# Designing a minibinder for a UPF0033 domain-containing protein

The target is a UPF0033 domain-containing protein from Bacillales, and the sequence used here may be a single domain of it.

Target sequence: MADMVVDTKGLACPMPIVKAKKAMDGMQSGQTMEVLSTDKGSLNDFTAWVKQTGNELVSHEVENGVYKFLVKKL

Its binding site is mostly helical. One side runs from the loop residues Cys13 and Pro14 into a helix bearing Met15, Val18, Lys21 and Lys22. The other includes Asp45, Trp49, Lys51 and Gln52.

Starting binder sequence: SSENVAEKLRKIVKRLVKRYPEGKNYNEAFYGFLQAGELNDAIEVLEVFRDILRDVLEKARAAGDEELVGMVETALNYIKQLLRILRAKAAQ

Co-folded model of the target and the binder:
Amino acid sequence: MADMVVDTKGLACPMPIVKAKKAMDGMQSGQTMEVLSTDKGSLNDFTAWVKQTGNELVSHEVENGVYKFLVKKL
Amino acid sequence: SSENVAEKLRKIVKRLVKRYPEGKNYNEAFYGFLQAGELNDAIEVLEVFRDILRDVLEKARAAGDEELVGMVETALNYIKQLLRILRAKAAQ
Repeated sequence: MADMVVDTKGLACPMPIVKAKKAMDGMQSGQTMEVLSTDKGSLNDFTAWVKQTGNELVSHEVENGVYKFLVKKL
Repeated sequence: SSENVAEKLRKIVKRLVKRYPEGKNYNEAFYGFLQAGELNDAIEVLEVFRDILRDVLEKARAAGDEELVGMVETALNYIKQLLRILRAKAAQ
């Protein structure tokens, strides 16, 4: 179960990352958030972002054009 | 003069994109919100861009990449100026 849900459906790059980063600032190490996005570049964006910032993309799934990312703050 | 500083930021980001391509997306989003008069969204984008660039700066310093360090430091300085100006405008 994610500790937080961040809904960015309908937002274009880079706003899913912007919203996720702001939410992460309010999280503690070890907590997770689920991010919802309809931007088709989101998998690449989230992969690059967690790598750059030293966090973890735990999993992702895509269903009916909606990406669901599980991101863990390290 | 937030427009003057924003143009300076745009110029340094154009150089920076060769080393950090994702910077283009943040700068374009910022400019779009600024031109639309959406100050809170513009500020939010800049705050995230600043935080990411601080991480880029740390890694560039560790790698001894003096050119990237200089470009990122310049961009961060303009972002600081913009945040000061725009936060003051948003508080009015």

The binder has 92 residues and meets the target with helices 2 and 3. All structures and binding outcomes here come from computation, not measurement. Each round mutates the best design so far and is compared with it. Target residues are marked as such, and all others belong to the binder.

## Round 1: Asp51Glu

What does a longer acidic side chain do at this helix 3 position?

Result: Asp51Glu is predicted to impair binding severely. Asp51 rests against target Lys21 and forms a salt bridge with it. Glutamate keeps the bridge but loses the packing, and it remains near the like charge of target Asp25. The extra length probably fits poorly.

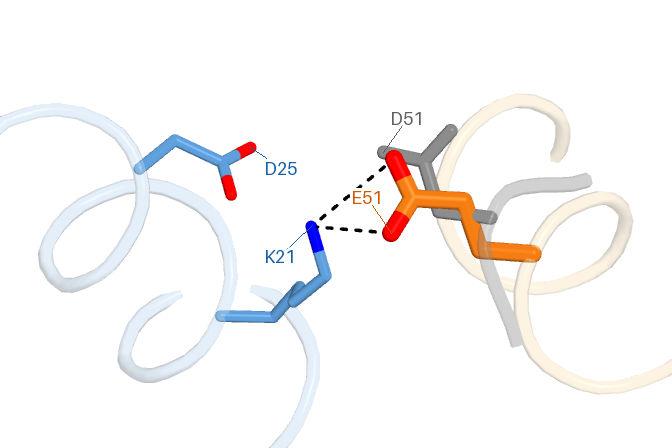
Asp51Glu beside target Lys21 and Asp25, with the old side chain in gray, the new one in orange and target residues in blue. These views use one predicted model apiece and draw its polar contacts as dashes; only those that persist from model to model count as bonds in the text.

## Round 2: Asp55Gly

What happens if position 55 in helix 3 loses its side chain?

Result: Asp55Gly is expected to leave affinity about the same and is not kept. Aspartate lies against target Gln52 and Thr53, while glycine only grazes Gln52. The binder shifts, giving up some packing but gaining salt bridges to target Lys21 and Lys22, which may compensate.

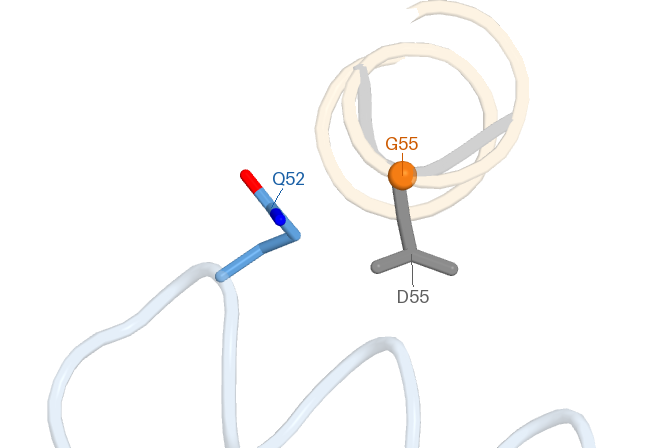
Asp55Gly near target Gln52, with the old binder overlaid on the new pose.

## Round 3: Val48Gln

How does a polar residue fare in the middle of helix 3?

Result: Val48Gln is computed to be highly unfavorable. Valine nestles against target Val18, Lys21 and Lys22. With glutamine, the binder cannot be placed reliably, so its contacts are unknown. A compact hydrophobic group likely suits this patch of valine and lysine carbon chains.

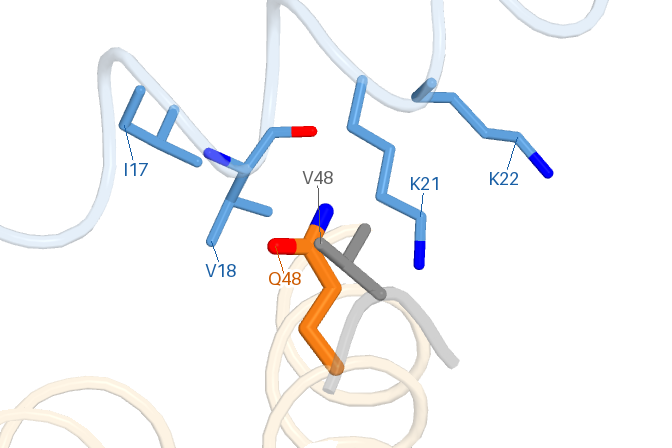
Val48Gln with target Ile17, Val18, Lys21 and Lys22.

## Round 4: Asp55Pro

What does proline do at position 55?

Result: Asp55Pro is expected to reduce affinity. Packing against target Gln52 and Thr53 dwindles to a light touch on Gln52, and binder Lys59 loses its hydrogen bond to that residue's backbone. Since glycine is tolerated, proline's tendency to distort helices is a likelier cause than the missing aspartate.

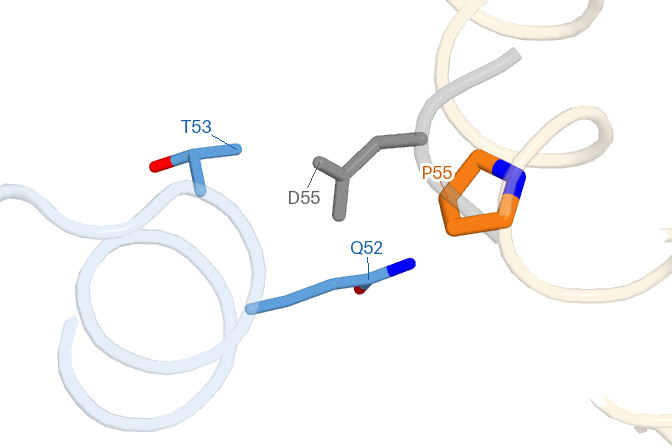
Asp55Pro beside target Gln52 and Thr53.

## Round 5: Glu44Asp + Lys59His

What follows from shortening an acid and replacing a lysine in helix 3?

Result: Together, Glu44Asp + Lys59His are predicted to impair binding. Glu44 touches target Val18, Lys19 and Lys22, with a salt bridge to Lys19. Asp44 touches and pairs with target Lys22 alone. His59 loses the packing and backbone hydrogen bond that Lys59 makes with target Gln52. Either mutation could be responsible.

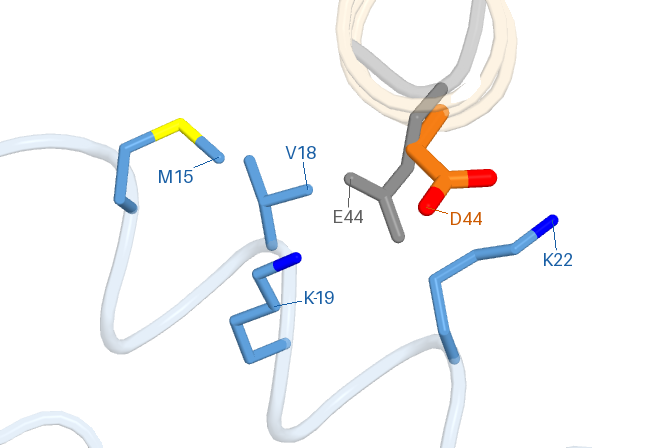
Glu44Asp with target Met15, Val18, Lys19 and Lys22.

## Round 6: Val45Met

How does a longer hydrophobic residue behave at position 45 of helix 3?

Result: Val45Met is expected to reduce affinity sharply. Valine sits against target Met15, whereas methionine finds no lasting contact. The binder moves, and Asp51 stops packing against target Lys21. The longer chain may disturb how the helix is seated.

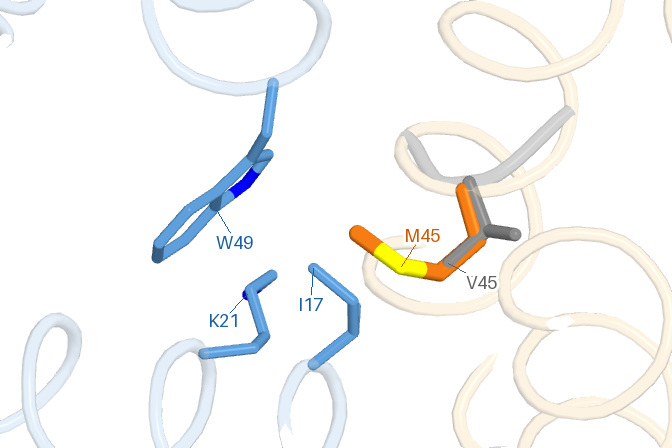
Val45Met with target Ile17, Lys21 and Trp49, the old binder overlaid on the new pose.

## Round 7: Tyr26Val

What if an aromatic ring in helix 2 gives way to a small branched group?

Result: Tyr26Val is computed to be unfavorable. Tyrosine covers target Pro14 and Val18, but valine only brushes Pro14. As the pose shifts, Glu44 trades its salt bridge with target Lys19 for one with Lys21, and Asp41 pairs with target Lys22. These pairings apparently cannot make up for the ring.

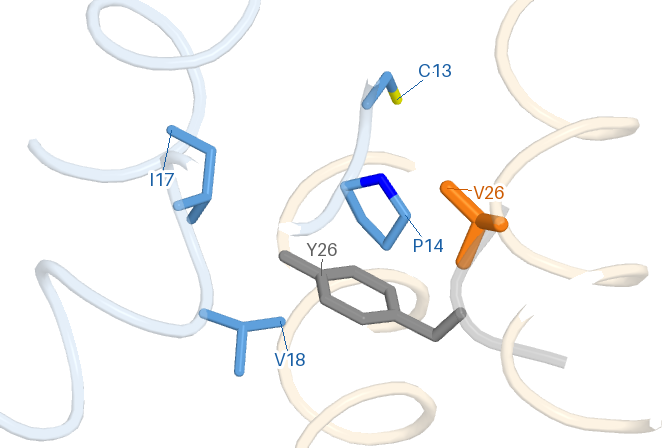
Tyr26Val with target Cys13, Pro14, Ile17 and Val18.

## Round 8: Glu47Lys

What does reversing a charge at position 47 of helix 3 do?

Result: Glu47Lys is predicted to improve binding and is carried forward. The salt bridge to target Lys22 disappears, and the new lysine lies against target Lys21 despite their like charges.

These local contacts do not explain the gain, which may come from the accompanying shift in pose. Tyr20 and Tyr26 now hydrogen bond to target Asp45, and Tyr26 reaches target Cys13, although some packing on target Pro14 and Val18 is lost. In this pose Glu44 pairs with target Lys21, and Asp55 and Glu58 with target Lys51.

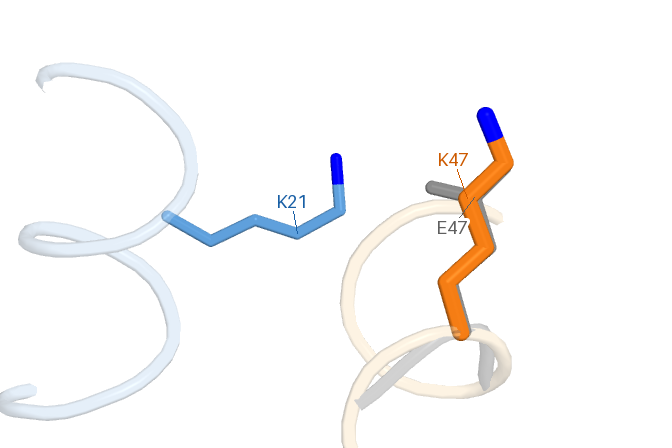
Glu47Lys beside target Lys21, with the old binder overlaid on the new pose.

## Round 9: Asp51Ala

What happens when position 51 is trimmed to a methyl group?

Result: Asp51Ala is computed to be roughly neutral and is not kept. In the current pose, aspartate rests on target Thr53. Alanine only skims target Trp49, Gln52 and Thr53, and Tyr20 loses its hydrogen bond to target Asp45. The acid at 51 seems dispensable in this arrangement.

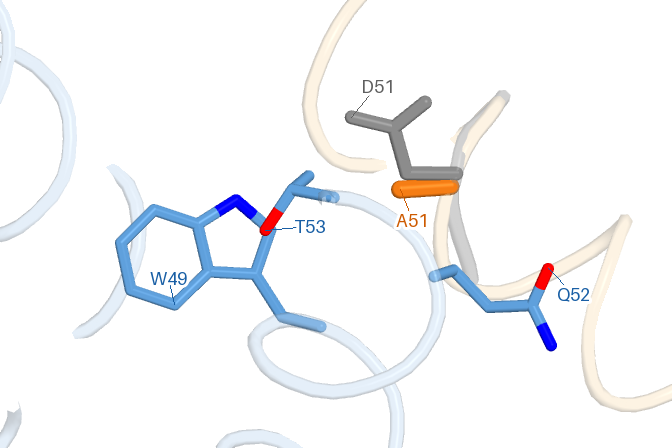
Asp51Ala with target Trp49, Gln52 and Thr53.

## Round 10: Asn25Ser

How does a smaller polar residue fare at position 25 of helix 2?

Result: Asn25Ser leaves predicted binding essentially unchanged, so asparagine stays. Both side chains touch target Cys13, which suggests that this contact does not need the amide.

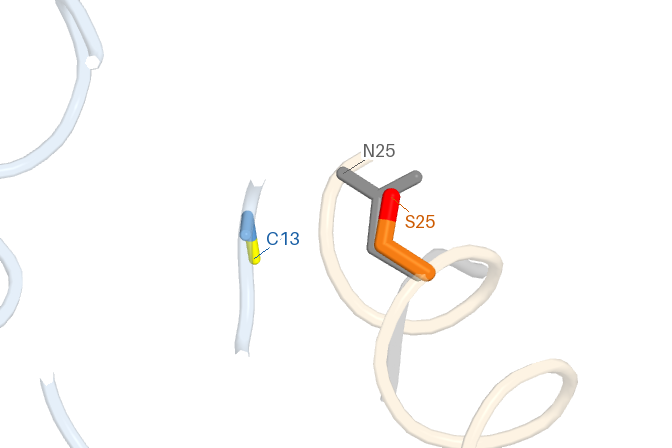
Asn25Ser next to target Cys13.

## Round 11: Glu44Trp + Arg54Asn

What if two charged residues in helix 3 become neutral?

Result: Glu44Trp + Arg54Asn is expected to reduce affinity greatly. Tryptophan lies across target Lys21, Lys22 and Asp25 but cannot keep the salt bridge to Lys21. Asn54 hardly reaches target Gln52, where arginine packs. Elsewhere, Asp51 gains a hydrogen bond to target Trp49 and Tyr20 loses its bond to target Asp45. The lost salt bridge is a plausible cause, though neither mutation is tested alone.

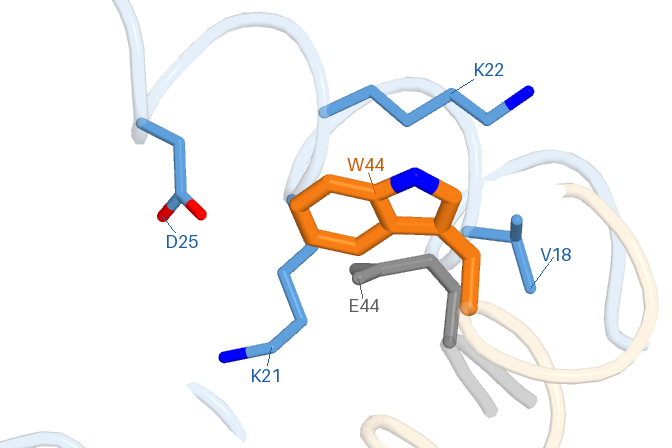
Glu44Trp with target Val18, Lys21, Lys22 and Asp25.

## Round 12: Asn4Glu + Asp51Ala

What does an added acid in helix 1 do alongside alanine at 51?

Result: With Asn4Glu + Asp51Ala, affinity is expected to stay about level, and neither is kept. Position 4 makes no lasting target contact in either form. Ala51 again only grazes target Trp49, Gln52 and Thr53, consistent with round 9.

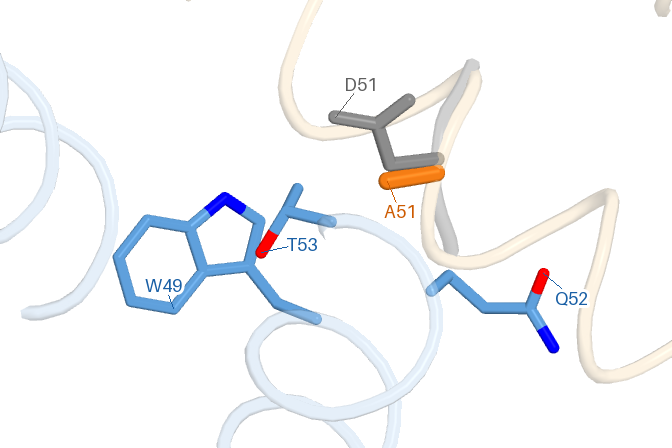
Asp51Ala near target Trp49, Gln52 and Thr53.

## Round 13: Asp55Leu

How does a hydrophobic residue of similar shape compare with Asp55?

Result: Asp55Leu is computed to be strongly unfavorable. Leucine still sits against target Ala48 and Gln52, but it loses aspartate's salt bridge to target Lys51 and hydrogen bond to target Gln52. Glu58 loses its matching bonds too, and Arg54 comes away from target Gln52.

Asp55 appears to anchor a polar network. It lacks these bonds in the starting pose, which may be why glycine is tolerated there.

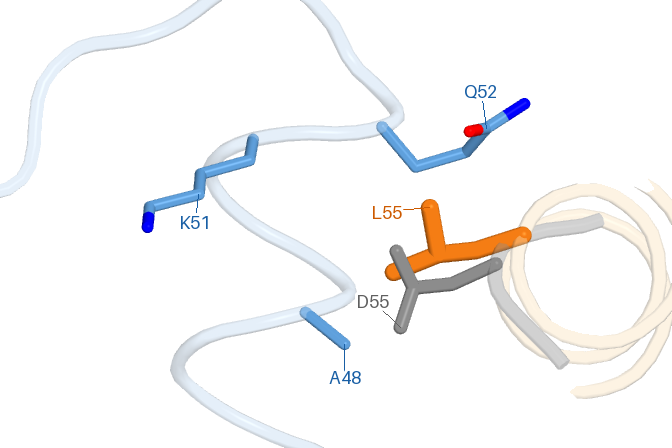
Asp55Leu with target Ala48, Lys51 and Gln52.

## Round 14: Glu44Lys

What does charge reversal do at position 44?

Result: Glu44Lys is predicted to impair binding greatly. Glutamate lies against target Lys21 and Lys22 and forms a salt bridge with the former. The lysine variant yields no dependable model of the complex. Repulsion from those lysines is a reasonable inference, even though the same swap is computed to be favorable one helical turn away.

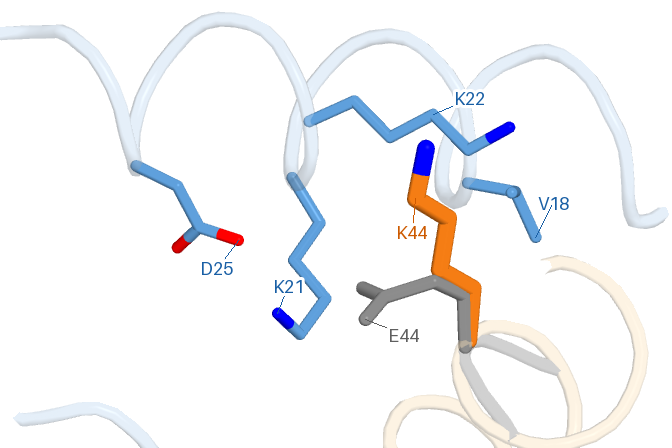
Glu44Lys overlaid on the earlier design's pose, with target Val18, Lys21, Lys22 and Asp25.

## Round 15: Glu44Gly + Glu58Gly

What happens when two glutamates in helix 3 become glycines?

Result: The pair Glu44Gly + Glu58Gly is expected to reduce affinity. Position 44 loses its salt bridge to target Lys21, and position 58 its bonds to target Lys51 and Gln52. Asp55 also stops hydrogen bonding to target Gln52. Glycine may loosen the helix as well, and these effects cannot be separated.

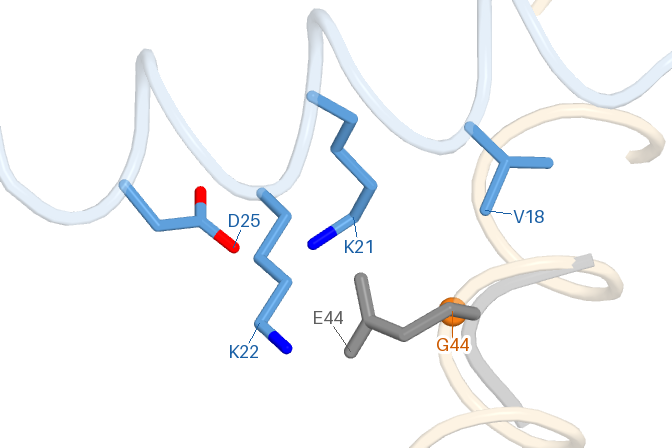
Glu44Gly with target Val18, Lys21, Lys22 and Asp25.

## Round 16: Asn25Tyr

What does a large aromatic residue do at position 25?

Result: Asn25Tyr is computed to make little difference and is not kept. Tyrosine touches target Cys13, as asparagine and serine do, while Tyr20 loses its hydrogen bond to target Asp45. Size seems to matter little at 25.

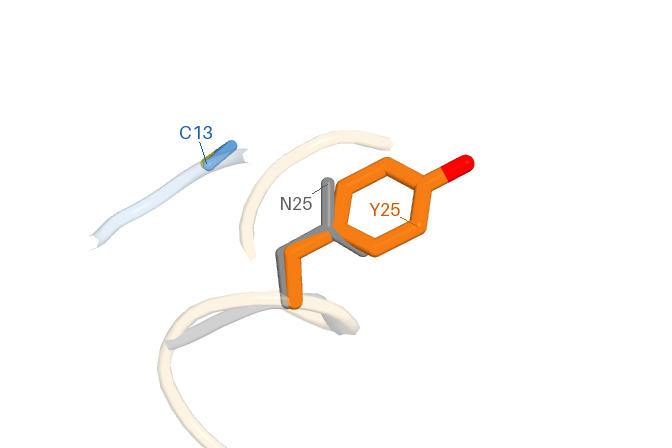
Asn25Tyr next to target Cys13.

## Round 17: Glu22Asn

How does a shorter, neutral side chain fare at position 22 of helix 2?

Result: Glu22Asn is expected to enhance affinity, and it joins Glu47Lys in the best design so far. Glutamate sits near the like charge of target Asp45. Asparagine instead hydrogen bonds to that residue and to the backbone of target Gly41, and it touches target Cys13.

Replacing repulsion with hydrogen bonds probably outweighs the losses elsewhere, namely Tyr26's bond to target Asp45 and Arg54's packing against target Gln52.

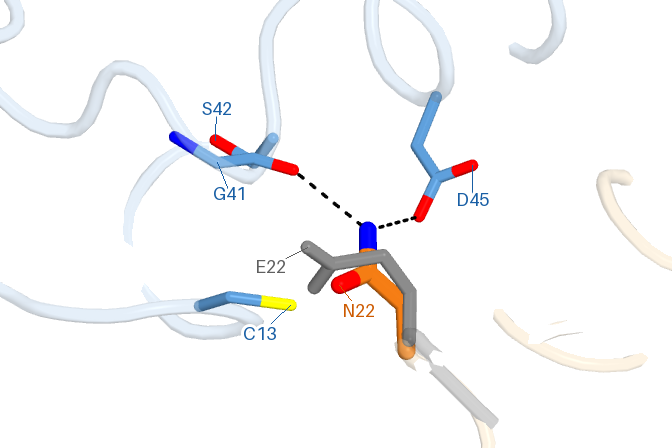
Glu22Asn with target Cys13, Gly41, Ser42 and Asp45.

## Round 18: Phe33Met

What if a ring in helix 2 becomes a flexible hydrophobic chain?

Result: Phe33Met is predicted to leave binding much as it is, so phenylalanine stays. Either residue rests against target Met15, suggesting that this contact needs no aromatic ring. Tyr26 regains its hydrogen bond to target Asp45 without evident benefit.

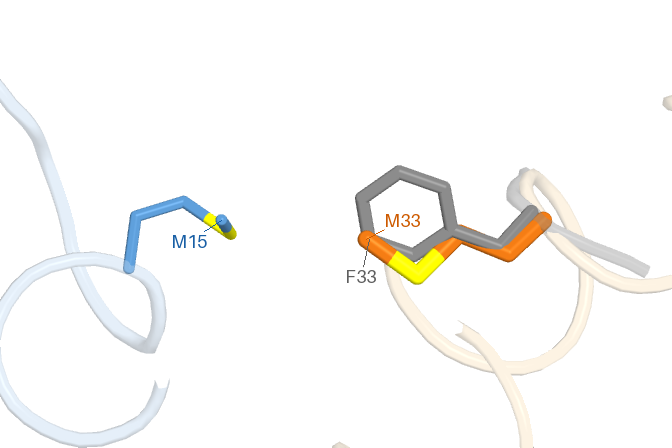
Phe33Met beside target Met15.

## Round 19: Glu44Asp + Ile52Val

What comes of shortening two helix 3 side chains by a carbon each?

Result: Glu44Asp + Ile52Val is predicted to improve binding, and both mutations are kept. Asp44 forms salt bridges with target Lys21 and Lys22, where glutamate pairs only with Lys21. Val52 retains isoleucine's contacts with target Asp45 and Trp49. Tyr26 now lies against target Asp45 and hydrogen bonds to it, and Asp51 settles against target Trp49.

Better charge pairing, a closer fit or both may account for the gain. Glu44Asp also appears in round 5, computed to be unfavorable with a different partner and pose, so it cannot be assumed to help alone.

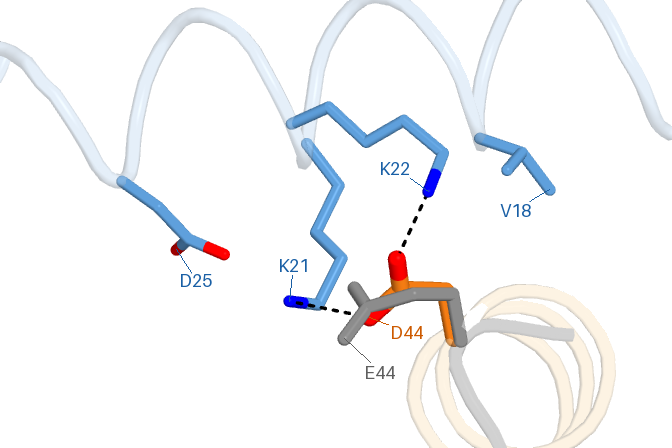
Glu44Asp with target Val18, Lys21, Lys22 and Asp25.

## The final design: Glu22Asn + Glu44Asp + Glu47Lys + Ile52Val

The best design overall comes from round 19. Together, its mutations are expected to enhance affinity greatly over the starting binder, and its interface is modelled with confidence.

Final binder sequence: SSENVAEKLRKIVKRLVKRYPNGKNYNEAFYGFLQAGELNDAIDVLKVFRDVLRDVLEKARAAGDEELVGMVETALNYIKQLLRILRAKAAQ

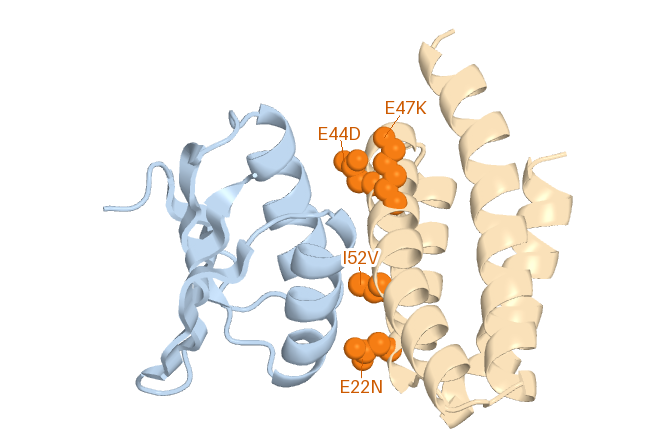
The whole final complex, with the target in pale blue, the binder in pale orange and side chains that differ from the start as orange spheres.

## What this target wants from a binder

At the center, the predictions favor compact hydrophobic residues. Val48 meets target Ile17, Val18, Lys21 and Trp49, and Val52 meets target Asp45 and Trp49. From helix 2, the ring of Tyr26 covers target Cys13 and Pro14, Ala29 adds contact with that proline, and phenylalanine or methionine at 33 covers target Met15.

Around this center, they favor matched polar groups. The neutral hydrogen bond donors Asn22, Tyr26 and Tyr20 face target Asp45, although the tyrosine bonds can come and go with little predicted effect. An acid at 44 suits target Lys21 and Lys22, and acids at 55 and 58 suit target Lys51 and Gln52. Lysine is favored over glutamate at 47, possibly through its effect on the pose. Position 25 accepts small or large side chains, and 51 accepts alanine in the later pose.

The predictions argue against glutamine at 48, valine at 26, lysine at 44, and leucine or proline at 55. Lengthening Val45 to methionine or Asp51 to glutamate is also disfavored, at least in the starting pose, as are the tested pairs that remove the acid at 44. Because a shift in pose changes a residue's partners, each preference is best applied in the pose where it is seen.